Student: This site mixes exposed acidic side chains with hydrophobic ones, so a binder must accommodate charge while covering nonpolar surface. The target is the UPF0235 protein MGEO_18590 from Rhodobacterales.

Its sequence: MSKNSLASFAQSGATLAVRVTPNARANKVEIEDETIKISVTAPPADGKANAAVIKLLSKALGVAKTRLNLVQGHKGRDKVFRLD

The starting nanobody: QVQLVESGGGVVQPGRSLRLSCAASGSDFTIRREGWYRQAPGKQRELVASISLYLNKPNYADSVKGRFTISRDNSKNTMYLQMNSLKPEDTAVYYCYARVRVIRGDTPSPDENYWGQGTQVTVSS

Co-folded model of the target and the binder:
């Protein structure tokens, strides 16, 4: 997924539903019909996967990483981020 | 809570156009899919148009293809149905629909279906 590929969804206050796969072979952002799928090589522990997800998602949205906040799914693979 | 509010219905002559709007409001939700349904008197509610949020691939009932266009303004969180070349058989109550994820605490809950209250479209001379 290239930089800004999701820019049309980069509205302040937007919530983005994401399905995360940690420990993947490669970092990747894919769009399936109703969800954003994000694969990260980072492990799920110690917030590493979440940090990697924020990096990939912010690049796809074309926004600063600090504008993304995890608001649901801290312990699970189905996550929701808010763009501030 | 999520609310869907339709507007833009009315009475028009055949061959004219209307644009319906569906504004989604509420706290802490994400839309998964959305669309328009209609129900004419004595008939079952039927799909008119739907769209996936991320792929922007609209789907239309055969009876409206080429005449109706579904679209979305993400900045206003509003969906539209442009209805051109209206016919008497388009007369119905039109409902917007969304399947959403409501954010309640940290554990994801199942998607929920929301419907608007409906807006009447009447095509008559």
């Amino acid at each position: 997924m290239s930089k800004n590929s999701l820019a049309s969804f980069a509205q302040s206050g937007a919530t983005l539903a994401v399905r995360v796969t940690p420990n993947a072979r490669a970092n990747k952002v894919e769009i399936e019909d109703e969800t954003i799928k994000i694969s990260v090589t980072a492990p799920p522990a110690d917030g590493k996967a979440n940090a990697a997800v924020i990096k990939l998602l912010s690049k796809a949205l074309g926004v600063a990483k600090t504008r993304l906040n995890l608001v649901q799914g801290h312990k699970g693979r189905d996550k929701v981020f808010r763009l501030d | 809570q999520v609310q869907l509010v339709e507007s833009g219905g009315g009475v028009v002559q055949p061959g004219r156009s209307l644009r319906l709007s569906c504004a989604a409001s509420g706290s802490d939700f994400t839309i998964r899919r959305e669309g328009w349904y209609r129900q004419a008197p004595g008939k079952q509610r039927e799909l008119v148009a739907s769209i996936s949020l991320y792929l922007n691939k609209p789907n239309y009932a055969d009876s409206v293809k080429g005449r109706f266009t579904i679209s979305r303004d993400n900045s206003k969180n509003t969906m539209y149905l442009q209805m051109n070349s209206l016919k008497p058989e388009d007369t119905a109550v039109y409902y917007c629909y969304a399947r959403v994820r409501v954010i309640r605490g940290d554990t994801p809950s199942p998607d929920e279906n929301y419907w608007g209250q409906g807006t009447q479209v009447t095509v008559s001379s």

Tutor: All structures and outcomes here are computed, not measured. Numbering runs sequentially along each chain, without an antibody scheme. Each round mutates the binder, starting from the best design so far.

Student: Round 1 changes F to V at position 29, L to F at 53 and L to R at 55. F29's backbone hydrogen-bonds to target T15, L53 grazes target F9 and D33, and L55 rests on target I31, E32 and D33. What happens?

Tutor: Predicted binding is greatly reduced, with no reliable pose. Arginine may suit target I31 poorly, but the three effects cannot be separated.

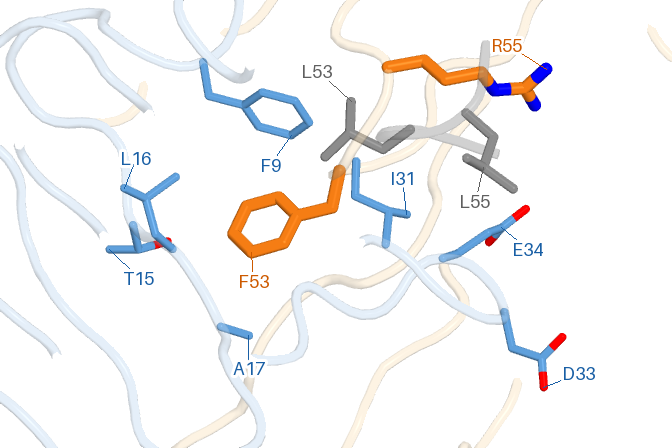
Mutations L to F at 53 and L to R at 55, with old side chains gray, new ones orange and target residues, including F9 and I31, blue. Here and below, any dashes link polar atoms that lie close in one sampled model; only those that persist from model to model count as bonds in the text.

Student: Round 2 changes T to G at position 30, S to D at 52 and D to L at 106. The old residues hydrogen-bond, respectively, to target T15, D33 and the G73–H74 pair.

Tutor: This is expected to hurt badly, and the binder cannot be placed confidently. Two hydrogen-bonding side chains disappear, and target D33 may repel the new aspartate.

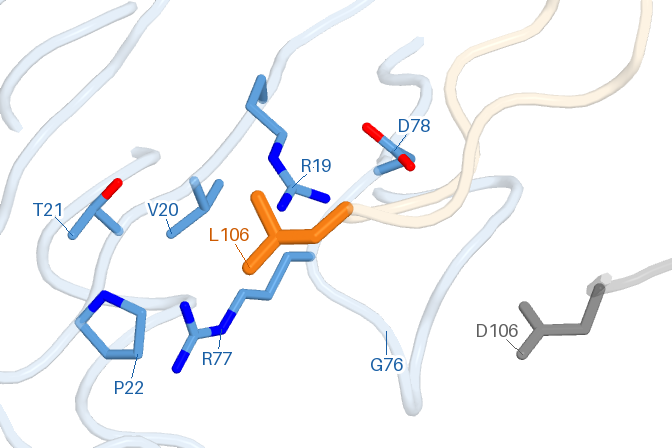
Mutation D to L at 106, overlaid on the earlier pose, with target R19, R77 and D78.

Student: Round 3 changes Y to I at position 54 and R to S at 104. Y54, in CDR2, lies against target F9, I31, E34, T35 and I36, while R104 brushes target Q72.

Tutor: Predicted binding is reduced, and the pose is uncertain. Isoleucine probably cannot cover the patch as a broad ring does, though the serine may contribute.

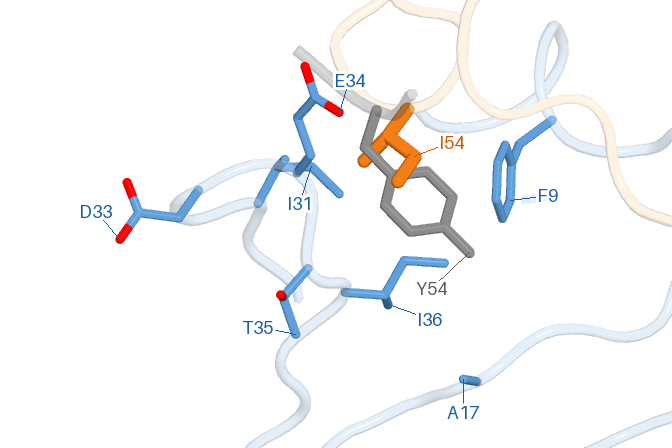
Mutation Y to I at 54, with target F9, I31 and I36.

Student: What about round 4, S to D at position 52 with G to T at 105? S52 hydrogen-bonds to target D33, and G105's backbone to target Q72.

Tutor: Predicted binding falls sharply, leaving no dependable pose. Both variants with aspartate at 52 fare poorly, which fits charge repulsion, though neither isolates it.

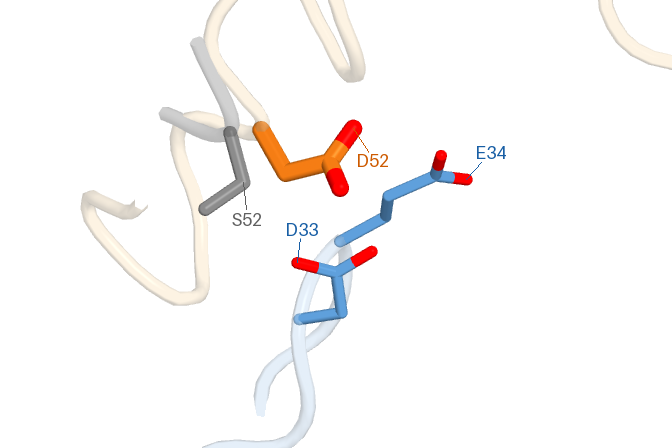
Mutation S to D at 52, overlaid on the earlier pose, with target D33 and E34.

Student: Round 5 changes L to I at position 53, D to Q at 106 and T to Y at 107. L53 skims target F9 and D33, D106 hydrogen-bonds to target G73 and H74, and T107 grazes target Q72.

Tutor: A large loss of binding is predicted. Without a trustworthy pose, disruption of the CDR3 hydrogen bonds is only a guess.

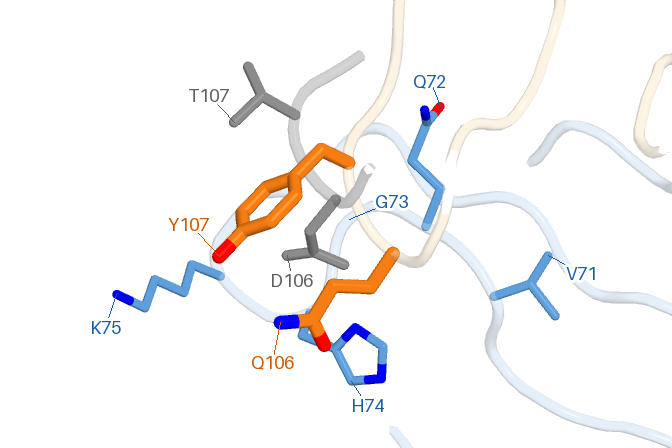
Mutations D to Q at 106 and T to Y at 107, overlaid on the earlier pose, with target Q72, G73 and H74.

Student: Round 6 changes R to D at position 32 and G to P at 105. R32 hydrogen-bonds to the backbone of target E34, and G105 to target Q72.

Tutor: Predicted binding is greatly reduced, and no clear pose emerges. Aspartate reverses a charge beside the target's acidic loop, while proline restricts the backbone and lacks an amide hydrogen. Either could be responsible.

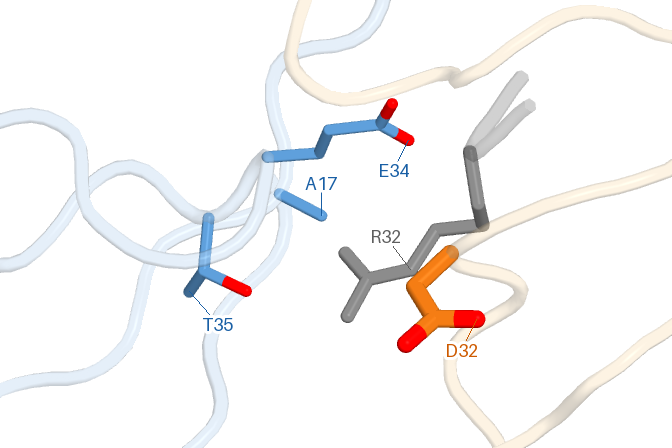
Mutation R to D at 32, with target A17, E34 and T35.

Student: Round 7 changes R to H at position 33 and R to F at 104. R33 forms salt bridges with target D33 and E34, whereas R104 hardly reaches target Q72.

Tutor: The pair is expected to hurt severely, and the contacts cannot be read reliably. Histidine, shorter and mostly neutral, probably cannot replace those bridges. The starting nanobody remains the best design so far.

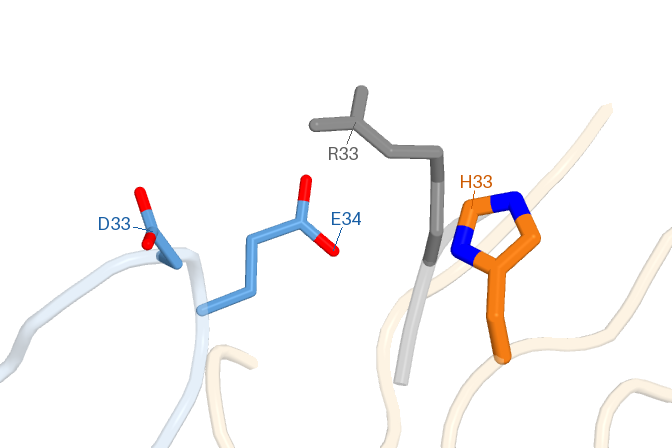
Mutation R to H at 33, with target D33 and E34.

Student: Round 8 changes R to K at position 32 and L to V at 53. R32 lies against target E34 and bonds to its backbone, and L53 lightly touches target F9 and D33.

Tutor: Predicted binding is improved, and both mutations carry forward. K32 keeps the contact with target E34 without the hydrogen bond, and V53 settles against target F9. Binder R33 now packs against target E34, while S52 and L55 let go of target D33. Better nonpolar packing with the positive charge preserved may explain the gain.

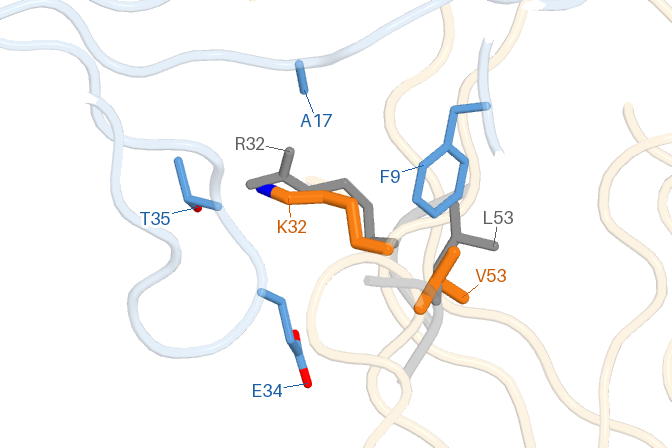
Mutations R to K at 32 and L to V at 53, with target F9 and E34.

Student: Round 9 changes L to I at position 55 and R to G at 104. L55 rests on target I31, and R104 still brushes target Q72.

Tutor: This is expected to help, and both are kept. The pose shifts: I55 stays on target I31, G104's backbone hydrogen-bonds to target D78, D28 bonds to target Q72, and K32 to the backbone of target D33. Binder F29 and T30 release target T15. Glycine's flexibility may let CDR3 settle differently, although its effect is not isolated.

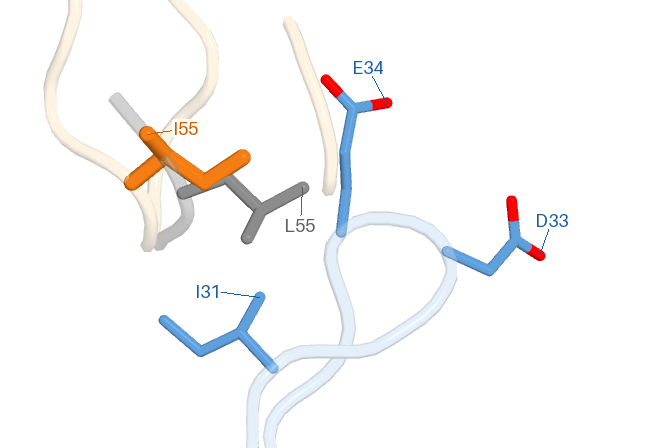
Mutation L to I at 55, with target I31, D33 and E34.

Student: Round 10 changes D to F at position 28, R to N at 101 and V to R at 102. D28 hydrogen-bonds to target Q72. R101 touches target T35 and forms a salt bridge with target D78, which V102 grazes.

Tutor: Predicted binding is reduced. F28 lies against target Q72, N101 has no lasting contact, and R102 only skims target D78. Losing the salt bridge and hydrogen bond is a plausible cause.

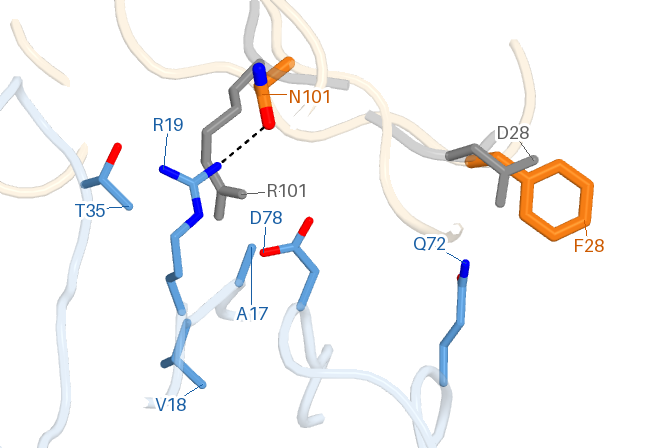
Mutations R to N at 101 and D to F at 28, with target T35, Q72 and D78.

Student: Round 11 changes D to R at position 28, R to K at 33 and I to L at 103. D28 bonds to target Q72, R33 pairs with target E34, and I103 sits on target D78 and V80.

Tutor: Modelled binding drops steeply, with no credible pose to explain why. The charge reversal could matter, but even the conservative swaps alter reach and shape.

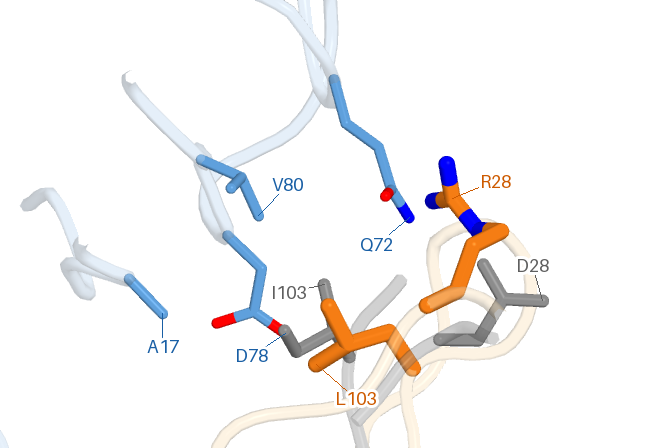
Mutations I to L at 103 and D to R at 28, overlaid on the earlier pose, with target Q72, D78 and V80.

Student: Round 12 changes N to G at position 56, P to T at 58 and P to K at 110. N56 just reaches target S8, and neither proline has a steady contact.

Tutor: Predicted binding is improved, making this the best design so far. None of the new residues touches the target consistently, yet the pose shifts, and T30 and K32 gain contact with target T35. Hydrogen bonds are lost from binder D28, Y54 and D73 to target Q72, A17 and Q11, respectively. The contacts do not clearly explain the gain; perhaps removing prolines relaxes the backbone.

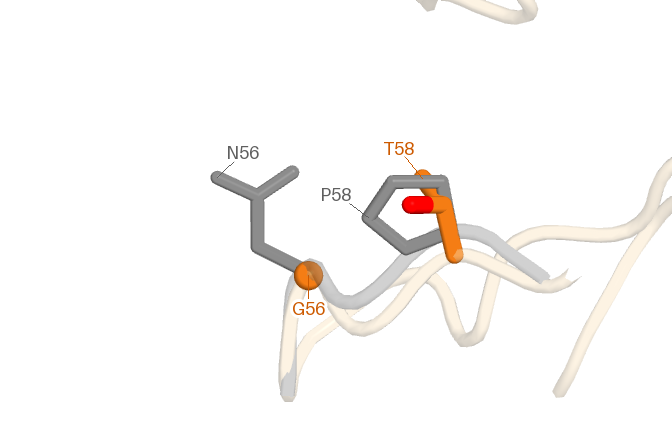
Mutations N to G at 56 and P to T at 58, with the old binder overlaid on the new pose and no target residue close enough to draw.

Student: Round 13 changes R to G at position 33 and R to M at 101. R33 forms a salt bridge with target E34, while R101 now pairs with target D33 and hydrogen-bonds to target T35.

Tutor: Predicted binding is greatly reduced. In a shifted pose, G33 has no stable contact, M101 lies on target A17 and V80, and K32 leaves target D33. The new nonpolar contact apparently cannot make up for two positive charges lost at the acidic loop.

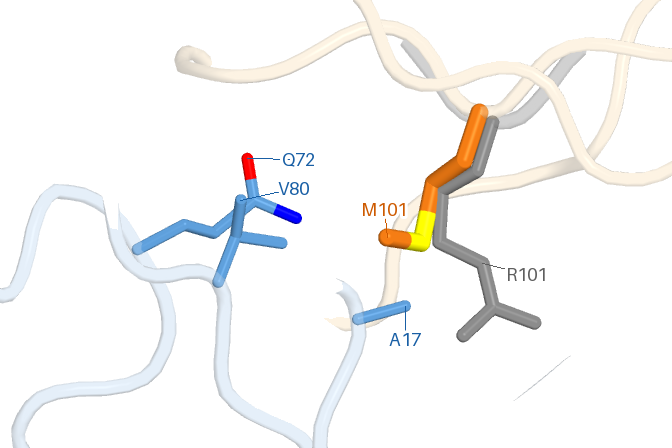
Mutation R to M at 101, with the old binder overlaid on the new pose beside target A17, Q72 and V80.

Student: Round 14 changes I to V at position 103 and T to E at 107. I103 covers target A17, D78 and V80, and T107 has no regular partner.

Tutor: These are expected to hurt. V103 keeps target D78 and V80 and adds a backbone hydrogen bond to target Q72, but loses target A17. E107 finds no partner. The smaller side chain may fill the space less well, or extra negative charge may be unwelcome.

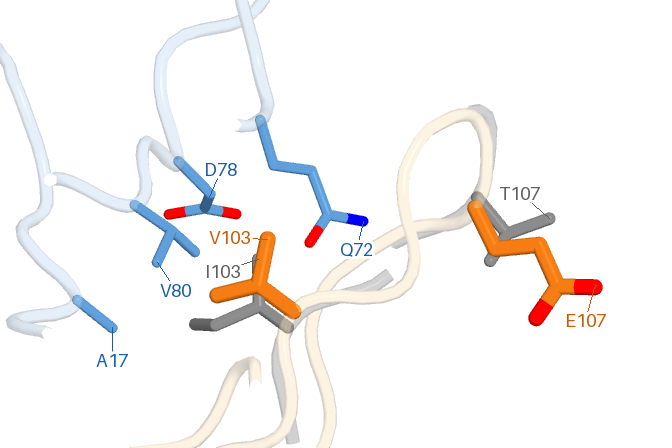
Mutations I to V at 103 and T to E at 107, with target A17, D78 and V80.

Student: Round 15 changes D to E at position 28 and R to V at 33. D28 rests against target Q72, and R33 pairs with target E34.

Tutor: Predicted binding is reduced. E28 still meets target Q72, but V33 scarcely reaches target E34, which also loses its hydrogen bond to binder S52. Binder R99 takes up a salt bridge with that glutamate, perhaps compensating only partly.

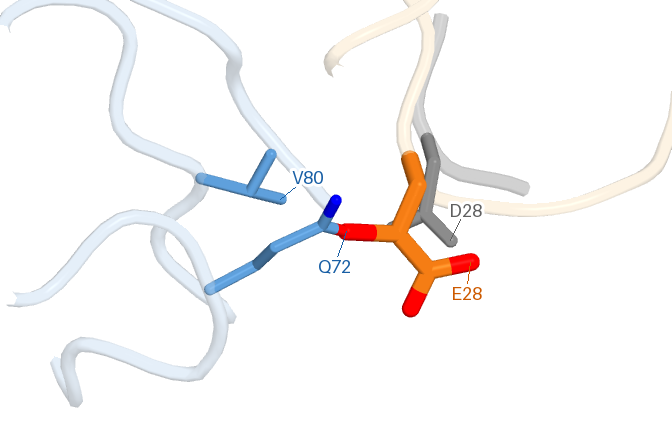
Mutation D to E at 28, with target Q72 and V80.

Student: Round 16 changes T to A at position 30 and S to G at 109. T30 contacts target A17 and T35, and S109 hydrogen-bonds to target D78.

Tutor: The prediction is much weaker binding. The pose shifts, with A30 on target L16 and A17 and G109's backbone bonding to target D78. Despite gains such as a salt bridge from D28 to target R82, K32 loses its bridge to target D33 and Y54 leaves target I31. The two hydroxyl side chains may help position the binder.

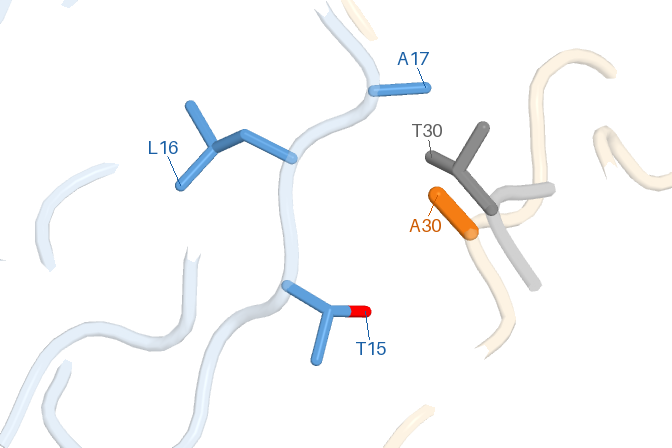
Mutation T to A at 30, with the old binder overlaid on the new pose beside target T15, L16 and A17.

Student: Which design is best overall?

Tutor: The one from round 12, carrying K32, V53, I55, G56, T58, G104 and K110. Its predicted binding is greatly improved over the start, with moderate confidence in the modelled interface.

Its sequence: QVQLVESGGGVVQPGRSLRLSCAASGSDFTIKREGWYRQAPGKQRELVASISVYIGKTNYADSVKGRFTISRDNSKNTMYLQMNSLKPEDTAVYYCYARVRVIGGDTPSKDENYWGQGTQVTVSS

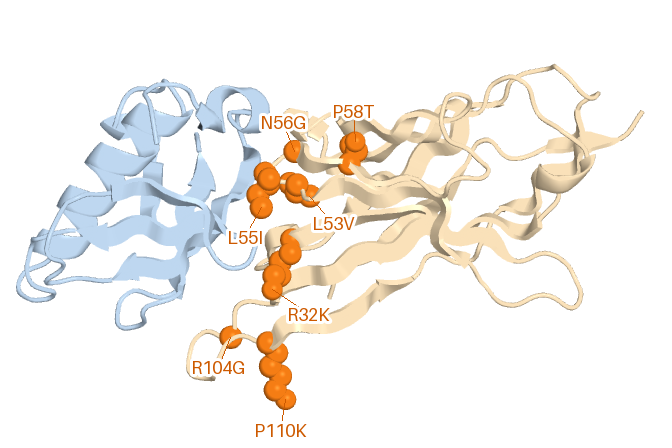
The whole final complex, with the target pale blue, the binder pale orange and side chains that differ from the start as orange spheres.

Student: So what does this target want from a binder?

Tutor: The predictions favor long, positive side chains around target D33 and E34, supplied by binder K32, R33 and R101, with a neutral hydrogen-bond donor at 52. For target F9, I31 and I36, they favor aromatic Y54 flanked by branched, nonpolar V53 and I55. On the target's strands, they favor I103 against target A17, D78 and V80, T30 against target A17 and T35, and S109 bonding to target D78.

They disfavor acids at binder positions 32 and 52, replacing arginine at 33 or 101, and shrinking 30, 54 or 103. Because every round combines mutations, these preferences for individual positions remain inferences.